# Side-chain swaps in a minibinder against an Actinomycetota major tail protein

Target, a major tail protein from Actinomycetota (possibly a single domain of it): MSTVPLTSYFSLKNATMQIDADNFEDAITSVNFSPSTSASTVRTINSNVLREQNTAEWGCEIGLVQDLAPAGLLRYLLDHEGERKDVKFVPVVDGPTIEAKLIISPAGIGGANDGTPATGSVTLAVVGKPTFVDPA

Starting binder, 76 residues: SAAALRAEMKAFLEFSSGLLLQFKKLAERRGMDPSFSRDVDSFLKKAEKWFDNEDYEKLAKGMQDAIEKFQDLLNQ

This is the structural model for those sequences.
Amino acid sequence: MSTVPLTSYFSLKNATMQIDADNFEDAITSVNFSPSTSASTVRTINSNVLREQNTAEWGCEIGLVQDLAPAGLLRYLLDHEGERKDVKFVPVVDGPTIEAKLIISPAGIGGANDGTPATGSVTLAVVGKPTFVDPA
Amino acid sequence: SAAALRAEMKAFLEFSSGLLLQFKKLAERRGMDPSFSRDVDSFLKKAEKWFDNEDYEKLAKGMQDAIEKFQDLLNQ
Repeated sequence: MSTVPLTSYFSLKNATMQIDADNFEDAITSVNFSPSTSASTVRTINSNVLREQNTAEWGCEIGLVQDLAPAGLLRYLLDHEGERKDVKFVPVVDGPTIEAKLIISPAGIGGANDGTPATGSVTLAVVGKPTFVDPA
Repeated sequence: SAAALRAEMKAFLEFSSGLLLQFKKLAERRGMDPSFSRDVDSFLKKAEKWFDNEDYEKLAKGMQDAIEKFQDLLNQ
């Protein structure tokens, strides 16, 4: 069953994006935090239902420019695959920080055959859910 | 399933409402026109009504449009 698309795409005009201590906003073309859910049922051998779980699982979709430089985001995602990293996304100057712990995955590779820089995307799993931190 | 979809939409509503409330707090801190805060509050009431009525398409699109609108105002 398809779900209604849930998007929270942000203008990146004045945004910053930090993974751990490293800023990557110059390589990022989009950021979207979205929930999805799955239902699961735990049953005993006697077919008793222990519980049904309908919980939101959060993801962070990051669009990025494919930059193969050693310090680039693409390399970073590959080098840190499987690691849990704290992400701080500030969509508006002096505004709130969206914090999330992400599980790093390598980005998919794709390209446009029109002379523009190659772009790709990756959806990183969020540990728990994203949170807000007021500005200092 | 319908239960899964409702849980997903509830998580979306909670996150997105929290974000708009943070935008409202920032606008108040900057001394922006009170209409910003009033418009956020008015929209959030509408969004909750859409959720209660299970009008999830309106909730999803309306919230995305609202986030974009208020972010743009804060970026001016």

The site combined the target's strand residues, including Phe33, Pro35, Trp58, Ile98 and Phe132, with its N-terminal segment and the loop from Pro91 to Pro96. The binder faced it with helices 1 and 3. Nothing here was measured: every structure and outcome is a prediction. Each trial was made from, and compared with, the best design up to that point, called the parent.

## 1. E57Q+Q71N

Status of E57Q+Q71N: predicted affinity fell below the parent's. Both swaps were in helix 3. Glu57 had rested against the target's Val4, while Gln57 found no lasting partner. Gln71 had lain against the target's Phe10 and Ser11 and hydrogen-bonded to the backbone of Ser11 and Pro91. Asn71, one carbon shorter, only grazed Pro91 and Val92. Lost reach is a plausible cause, though neither swap was tested alone.

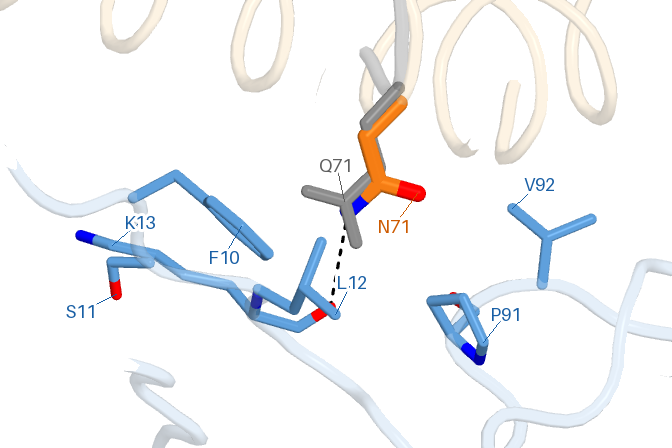
Q71N near the target's Phe10, Ser11, Pro91 and Val92, with the old side chain gray, the new one orange and target residues blue. Throughout, dashed lines are the polar contacts of just the one model drawn; the description keeps to bonds found in a majority of the models.

## 2. A60S

A60S, in helix 3, had a neutral influence on predicted binding. Ala60 had skimmed the target's Val4, Pro5 and Leu6, and serine added a hydrogen bond to the Pro5 backbone. That bond may only have repaid the cost of taking the hydroxyl out of water. The parent stayed.

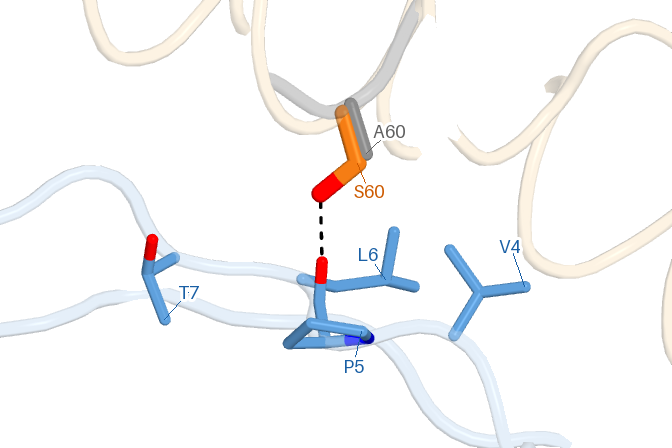
A60S beside the target's Val4, Pro5, Leu6 and Thr7.

## 3. A7V+Q22E

The A7V+Q22E variant was predicted to bind more strongly, and it became the parent. In helix 1, Ala7 had touched only the target's Asn54, whereas branched Val7 also reached Thr37, Thr55 and Ala56. Glu22 kept glutamine's contacts with the target's Pro96 and Phe132, but traded a hydrogen bond to Asp134 for a nearby like charge. Valine's wider coverage looks the likelier benefit, but the swaps were never separated.

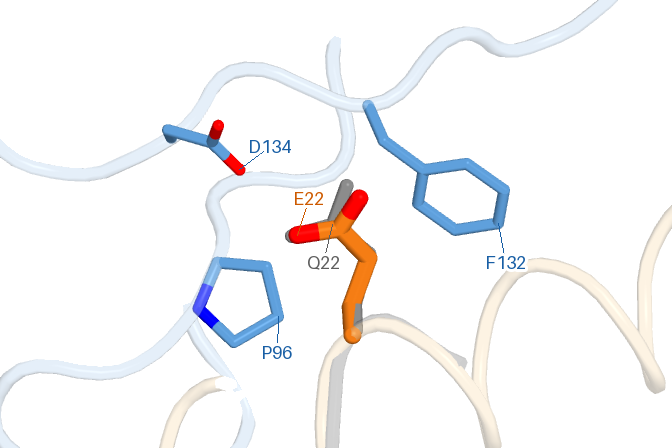
Q22E with the target's Pro96, Phe132 and Asp134.

## 4. N75D

Status of N75D: computed affinity improved, and the swap was carried forward. Near the end of helix 3, Asn75 had only brushed the target's Asn14, Pro91 and Val92 in this parent. Asp75 hydrogen-bonded to Asn14, restoring a link seen in the starting design. A carboxylate is a strong acceptor for an amide's hydrogens, which may have steadied the bond.

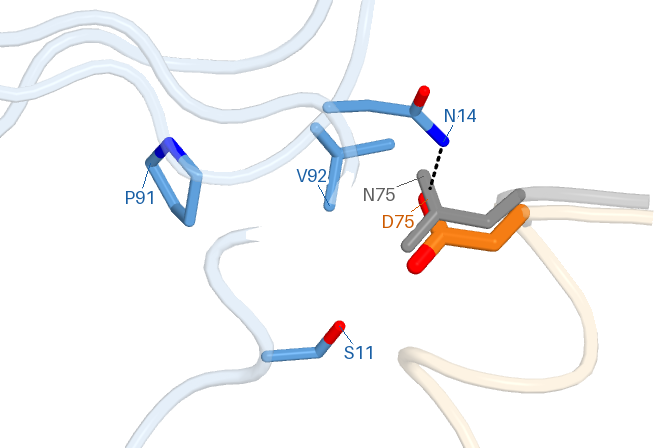
N75D among the target's Ser11, Asn14, Pro91 and Val92.

## 5. F23S

F23S, in helix 1, strongly disfavored modelled binding. Phe23 had covered the target's Val92 and Pro96, and serine held no steady contact. The binder's Leu26 also lost touch with the target's Asp94, and the new bond to the target's Asn14 disappeared. Removing the ring probably left this greasy loop surface unsupported.

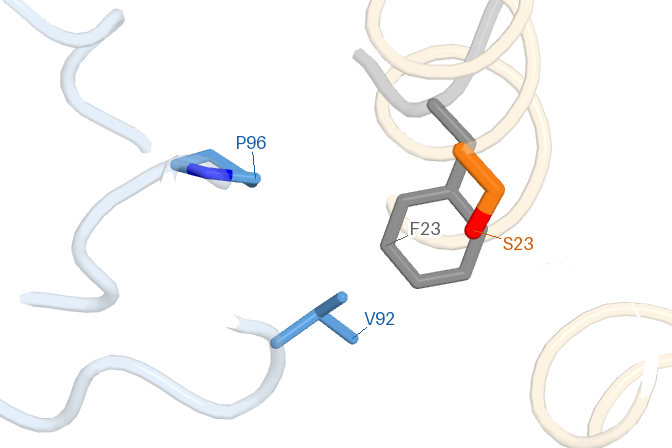
F23S opposite the target's Val92 and Pro96.

## 6. F15M

The F15M variant was expected to bind far less strongly. Phe15, in helix 1, had sat among the target's Phe33, Trp58, Ile98, Pro130 and Phe132. Methionine no longer reached Ile98 or Phe132. Being hydrophobic was apparently not enough, as a thin, flexible chain fills an aromatic-lined pocket less completely than a flat ring.

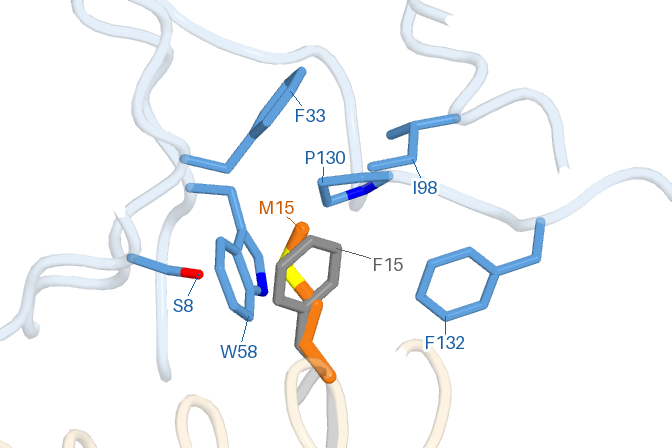
F15M among the target's Phe33, Trp58, Ile98, Pro130 and Phe132.

## 7. S1V

Status of S1V: predicted affinity dropped sharply. Ser1, at the binder's N-terminal tip, had scarcely met the target's Met1, and valine had no stable partner. The binder's Ala4 lost a backbone hydrogen bond to the target's Thr37, but the contacts do not explain so large a drop. Serine often caps the start of a helix, so an effect on the binder's own structure is possible.

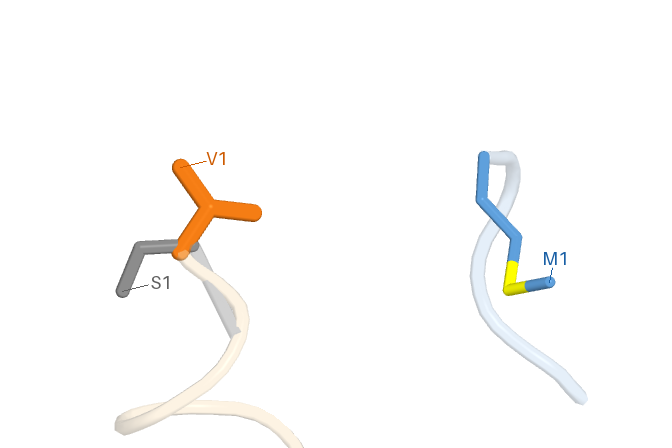
S1V near the target's Met1.

## 8. E8K

E8K, in helix 1, left predicted binding about the same, so the parent stayed. Glu8 had hydrogen-bonded to the side chain and backbone of the target's Thr37. Lysine instead bonded to the target's Val4 backbone and lay along Leu6, Pro35 and Ser36. With uncharged partners available for either side chain, one set of contacts seems to have replaced the other.

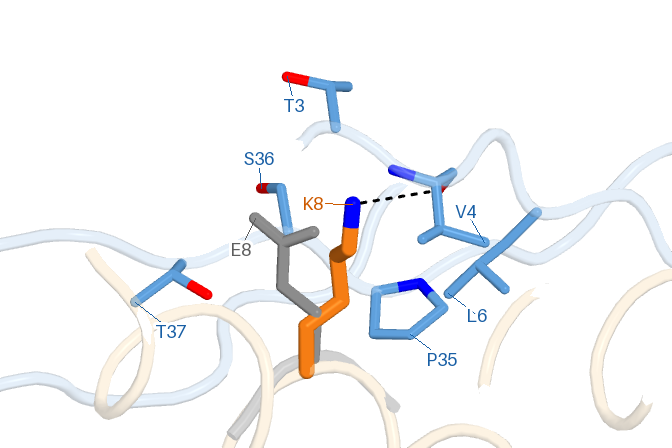
E8K with the target's Val4, Leu6, Pro35, Ser36 and Thr37.

## 9. F23W

The F23W variant was predicted to bind more strongly and became the new parent. Tryptophan kept phenylalanine's contacts with the target's Val92 and Pro96 and extended to Phe10, which the binder's Gln71 also met again. Taken with F23S, this suggests that position 23 rewards a large ring bridging the two target loops.

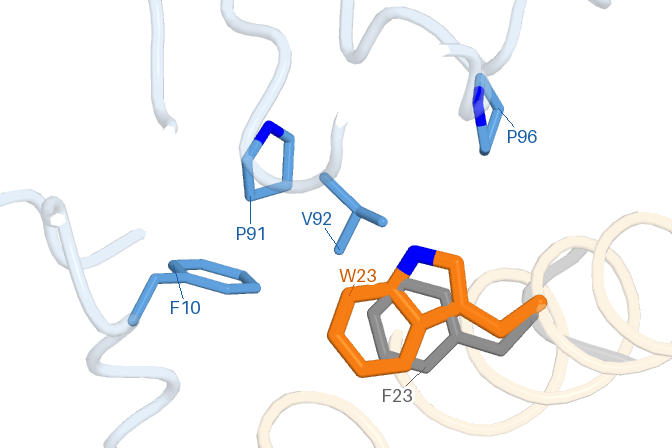
F23W with the target's Phe10, Pro91, Val92 and Pro96.

## 10. L26K

Status of L26K: modelled affinity diminished greatly. Leu26, in helix 1, had nestled against the target's Val92, Asp94 and Gly95. The variant could not be placed reliably on the target, so its contacts are unknown. Although Asp94 might seem to invite a positive charge, leucine's nonpolar cover of the loop was presumably worth more.

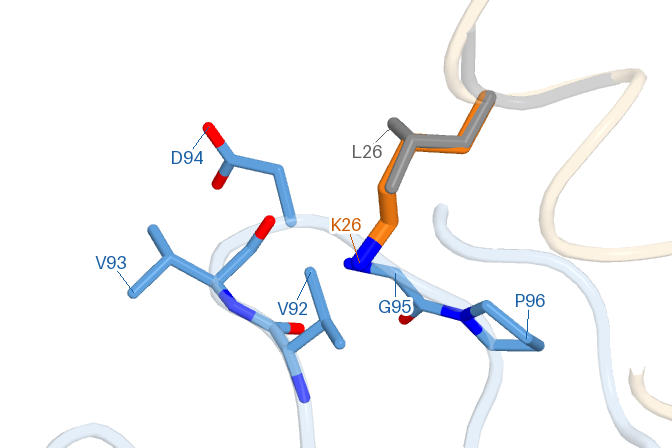
L26K laid onto the parent's pose, beside the target's loop from Val92 to Pro96.

## 11. F12H

F12H, in helix 1, was predicted to be neutral for binding and was not kept. Histidine preserved Phe12's contacts with the target's Leu6, Thr7 and Pro35 and added a hydrogen bond to the Thr7 backbone. That bond may have offset the smaller, more polar ring.

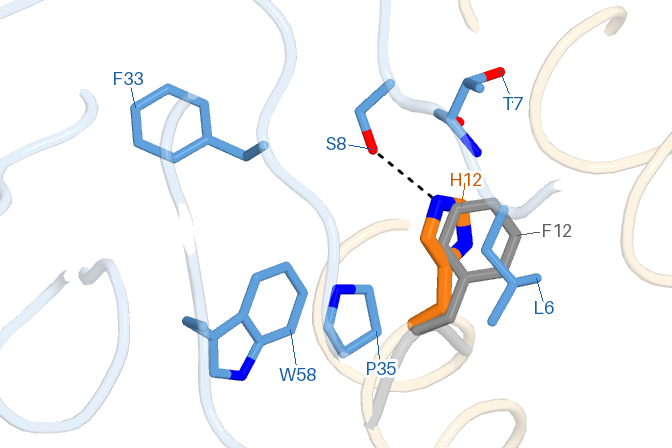
F12H with the target's Leu6, Thr7 and Pro35.

## 12. W23G+E57V

The W23G+E57V variant was computed to bind much less strongly. Gly23 gave up all of tryptophan's contacts with the target's Phe10, Val92 and Pro96, and glycine also tends to weaken helices. Position 57 merely went from grazing the target's Val4 to grazing Ser2. The missing ring is the likely cause, in line with F23S, though this pair does not isolate it.

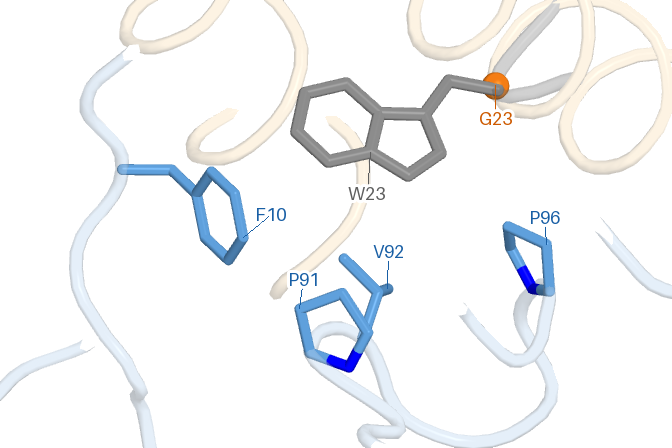
W23G facing the target's Phe10, Pro91, Val92 and Pro96.

## 13. R30E

Status of R30E: predicted affinity fell far below the parent's. Arg30, in helix 1, had hydrogen-bonded to the backbone of the target's Val93. No trustworthy bound arrangement emerged for the variant. Glutamate cannot donate a hydrogen bond to a backbone carbonyl, and it might also be repelled by the target's neighboring Asp94.

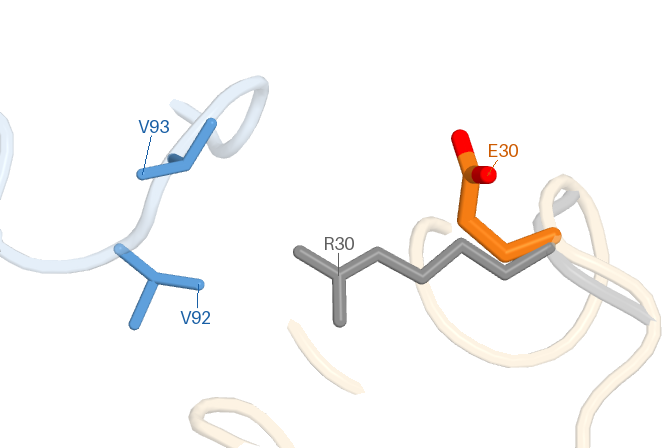
R30E laid onto the parent's pose, near the target's Val92 and Val93.

## 14. I67M

I67M, in helix 3, made little difference to computed binding, and the parent stayed. Both side chains leaned on the target's Ser8 and Phe10. Unlike at the binder's position 15, methionine reproduced the original contacts here, which suggests that this spot is less particular about shape.

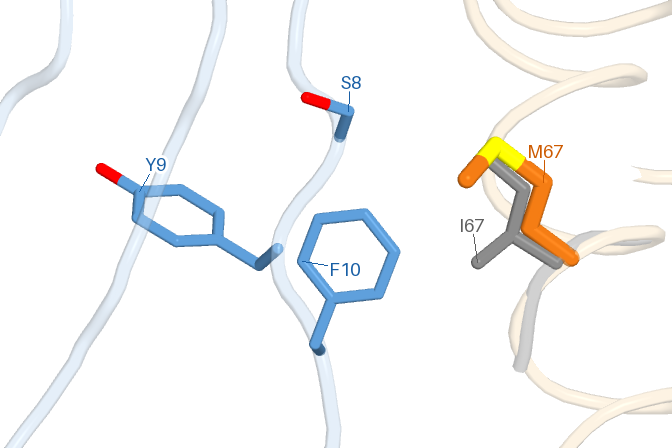
I67M against the target's Ser8, Tyr9 and Phe10.

## 15. G18F+Q64H

The G18F+Q64H variant was predicted to bind far less strongly. In helix 1, Phe18 made real contact with the target's Phe132, which glycine had hardly reached. In helix 3, Gln64 had hydrogen-bonded to the target's Thr7 and to the backbone of Ser8 and Tyr9. His64 touched Tyr9 and Phe10 but made none of those bonds. The binder's Met9 and Phe12 also lost the target's Leu6. Broken bonds or crowding by the new ring could each have contributed.

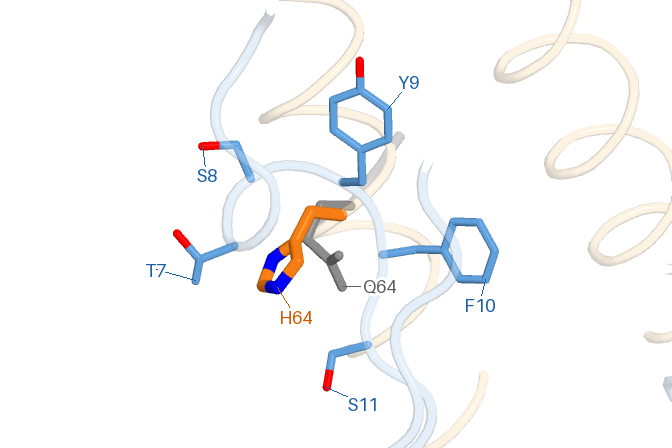
Q64H along the target's Thr7, Ser8, Tyr9 and Phe10.

## 16. D75Y

Status of D75Y: expected affinity declined steeply. Tyrosine touched the target's Asn14 but lacked aspartate's hydrogen bond. Distant contacts changed too: the binder's Phe12 left the target's Leu6 and Thr7 for Tyr9, and the binder's Phe15 lost the target's Phe33. The bulky ring may have disturbed the fit beyond its own position.

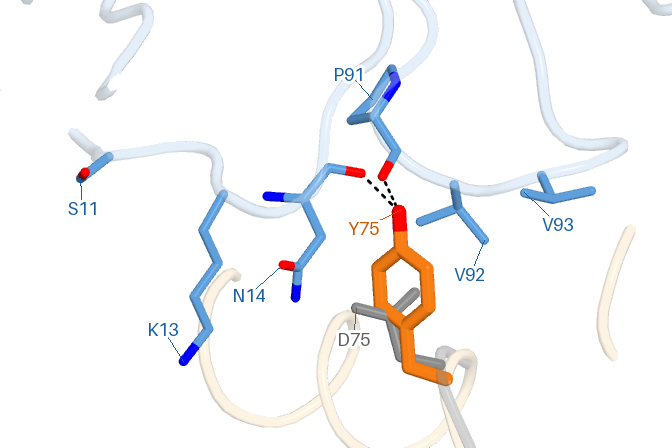
D75Y near the target's Ser11, Lys13, Asn14, Pro91 and Val92.

## The final design

The best design came from trial 9 and carried A7V+Q22E+F23W+N75D. It was predicted to bind far better than the starting binder, with a confidently modelled interface.

Final sequence: SAAALRVEMKAFLEFSSGLLLEWKKLAERRGMDPSFSRDVDSFLKKAEKWFDNEDYEKLAKGMQDAIEKFQDLLDQ

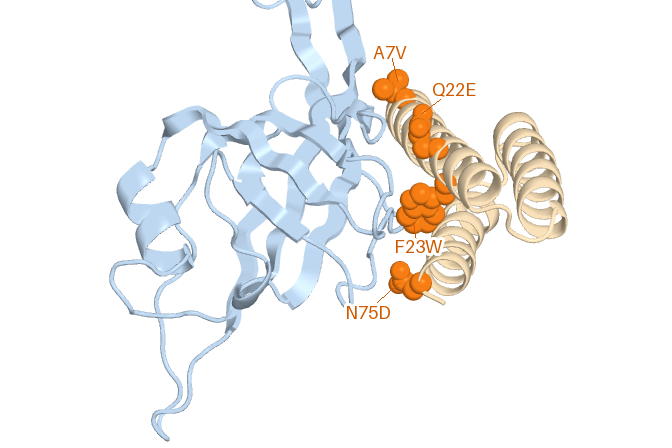
The final complex, with the target pale blue, the binder pale orange and the side chains that differ from the start as orange spheres.

## What this target wants

The predictions favor a hydrophobic core on the binder's helix 1. Phe15 fills the target's pocket around Phe33, Trp58 and Phe132, Trp23 spans the target's Phe10, Val92 and Pro96, and Leu26 covers the adjoining loop. Val7 and Glu22 were favored as a pair.

Around that core, they favor polar side chains of suitable reach: Arg30 for the target's Val93 backbone and Asp75 for its Asn14. The binder's Gln64 and Gln71, which bond to the target's loop backbones, also look worth keeping, although each was changed only alongside another swap. Binder positions 8, 12, 60 and 67 each tolerated the one alternative tried, and a new hydrogen bond did not guarantee a predicted gain.

The swaps the predictions warn against are a small residue at binder position 23, methionine at 15, lysine at 26, glutamate at 30, tyrosine at 75 and, for unclear reasons, valine at 1.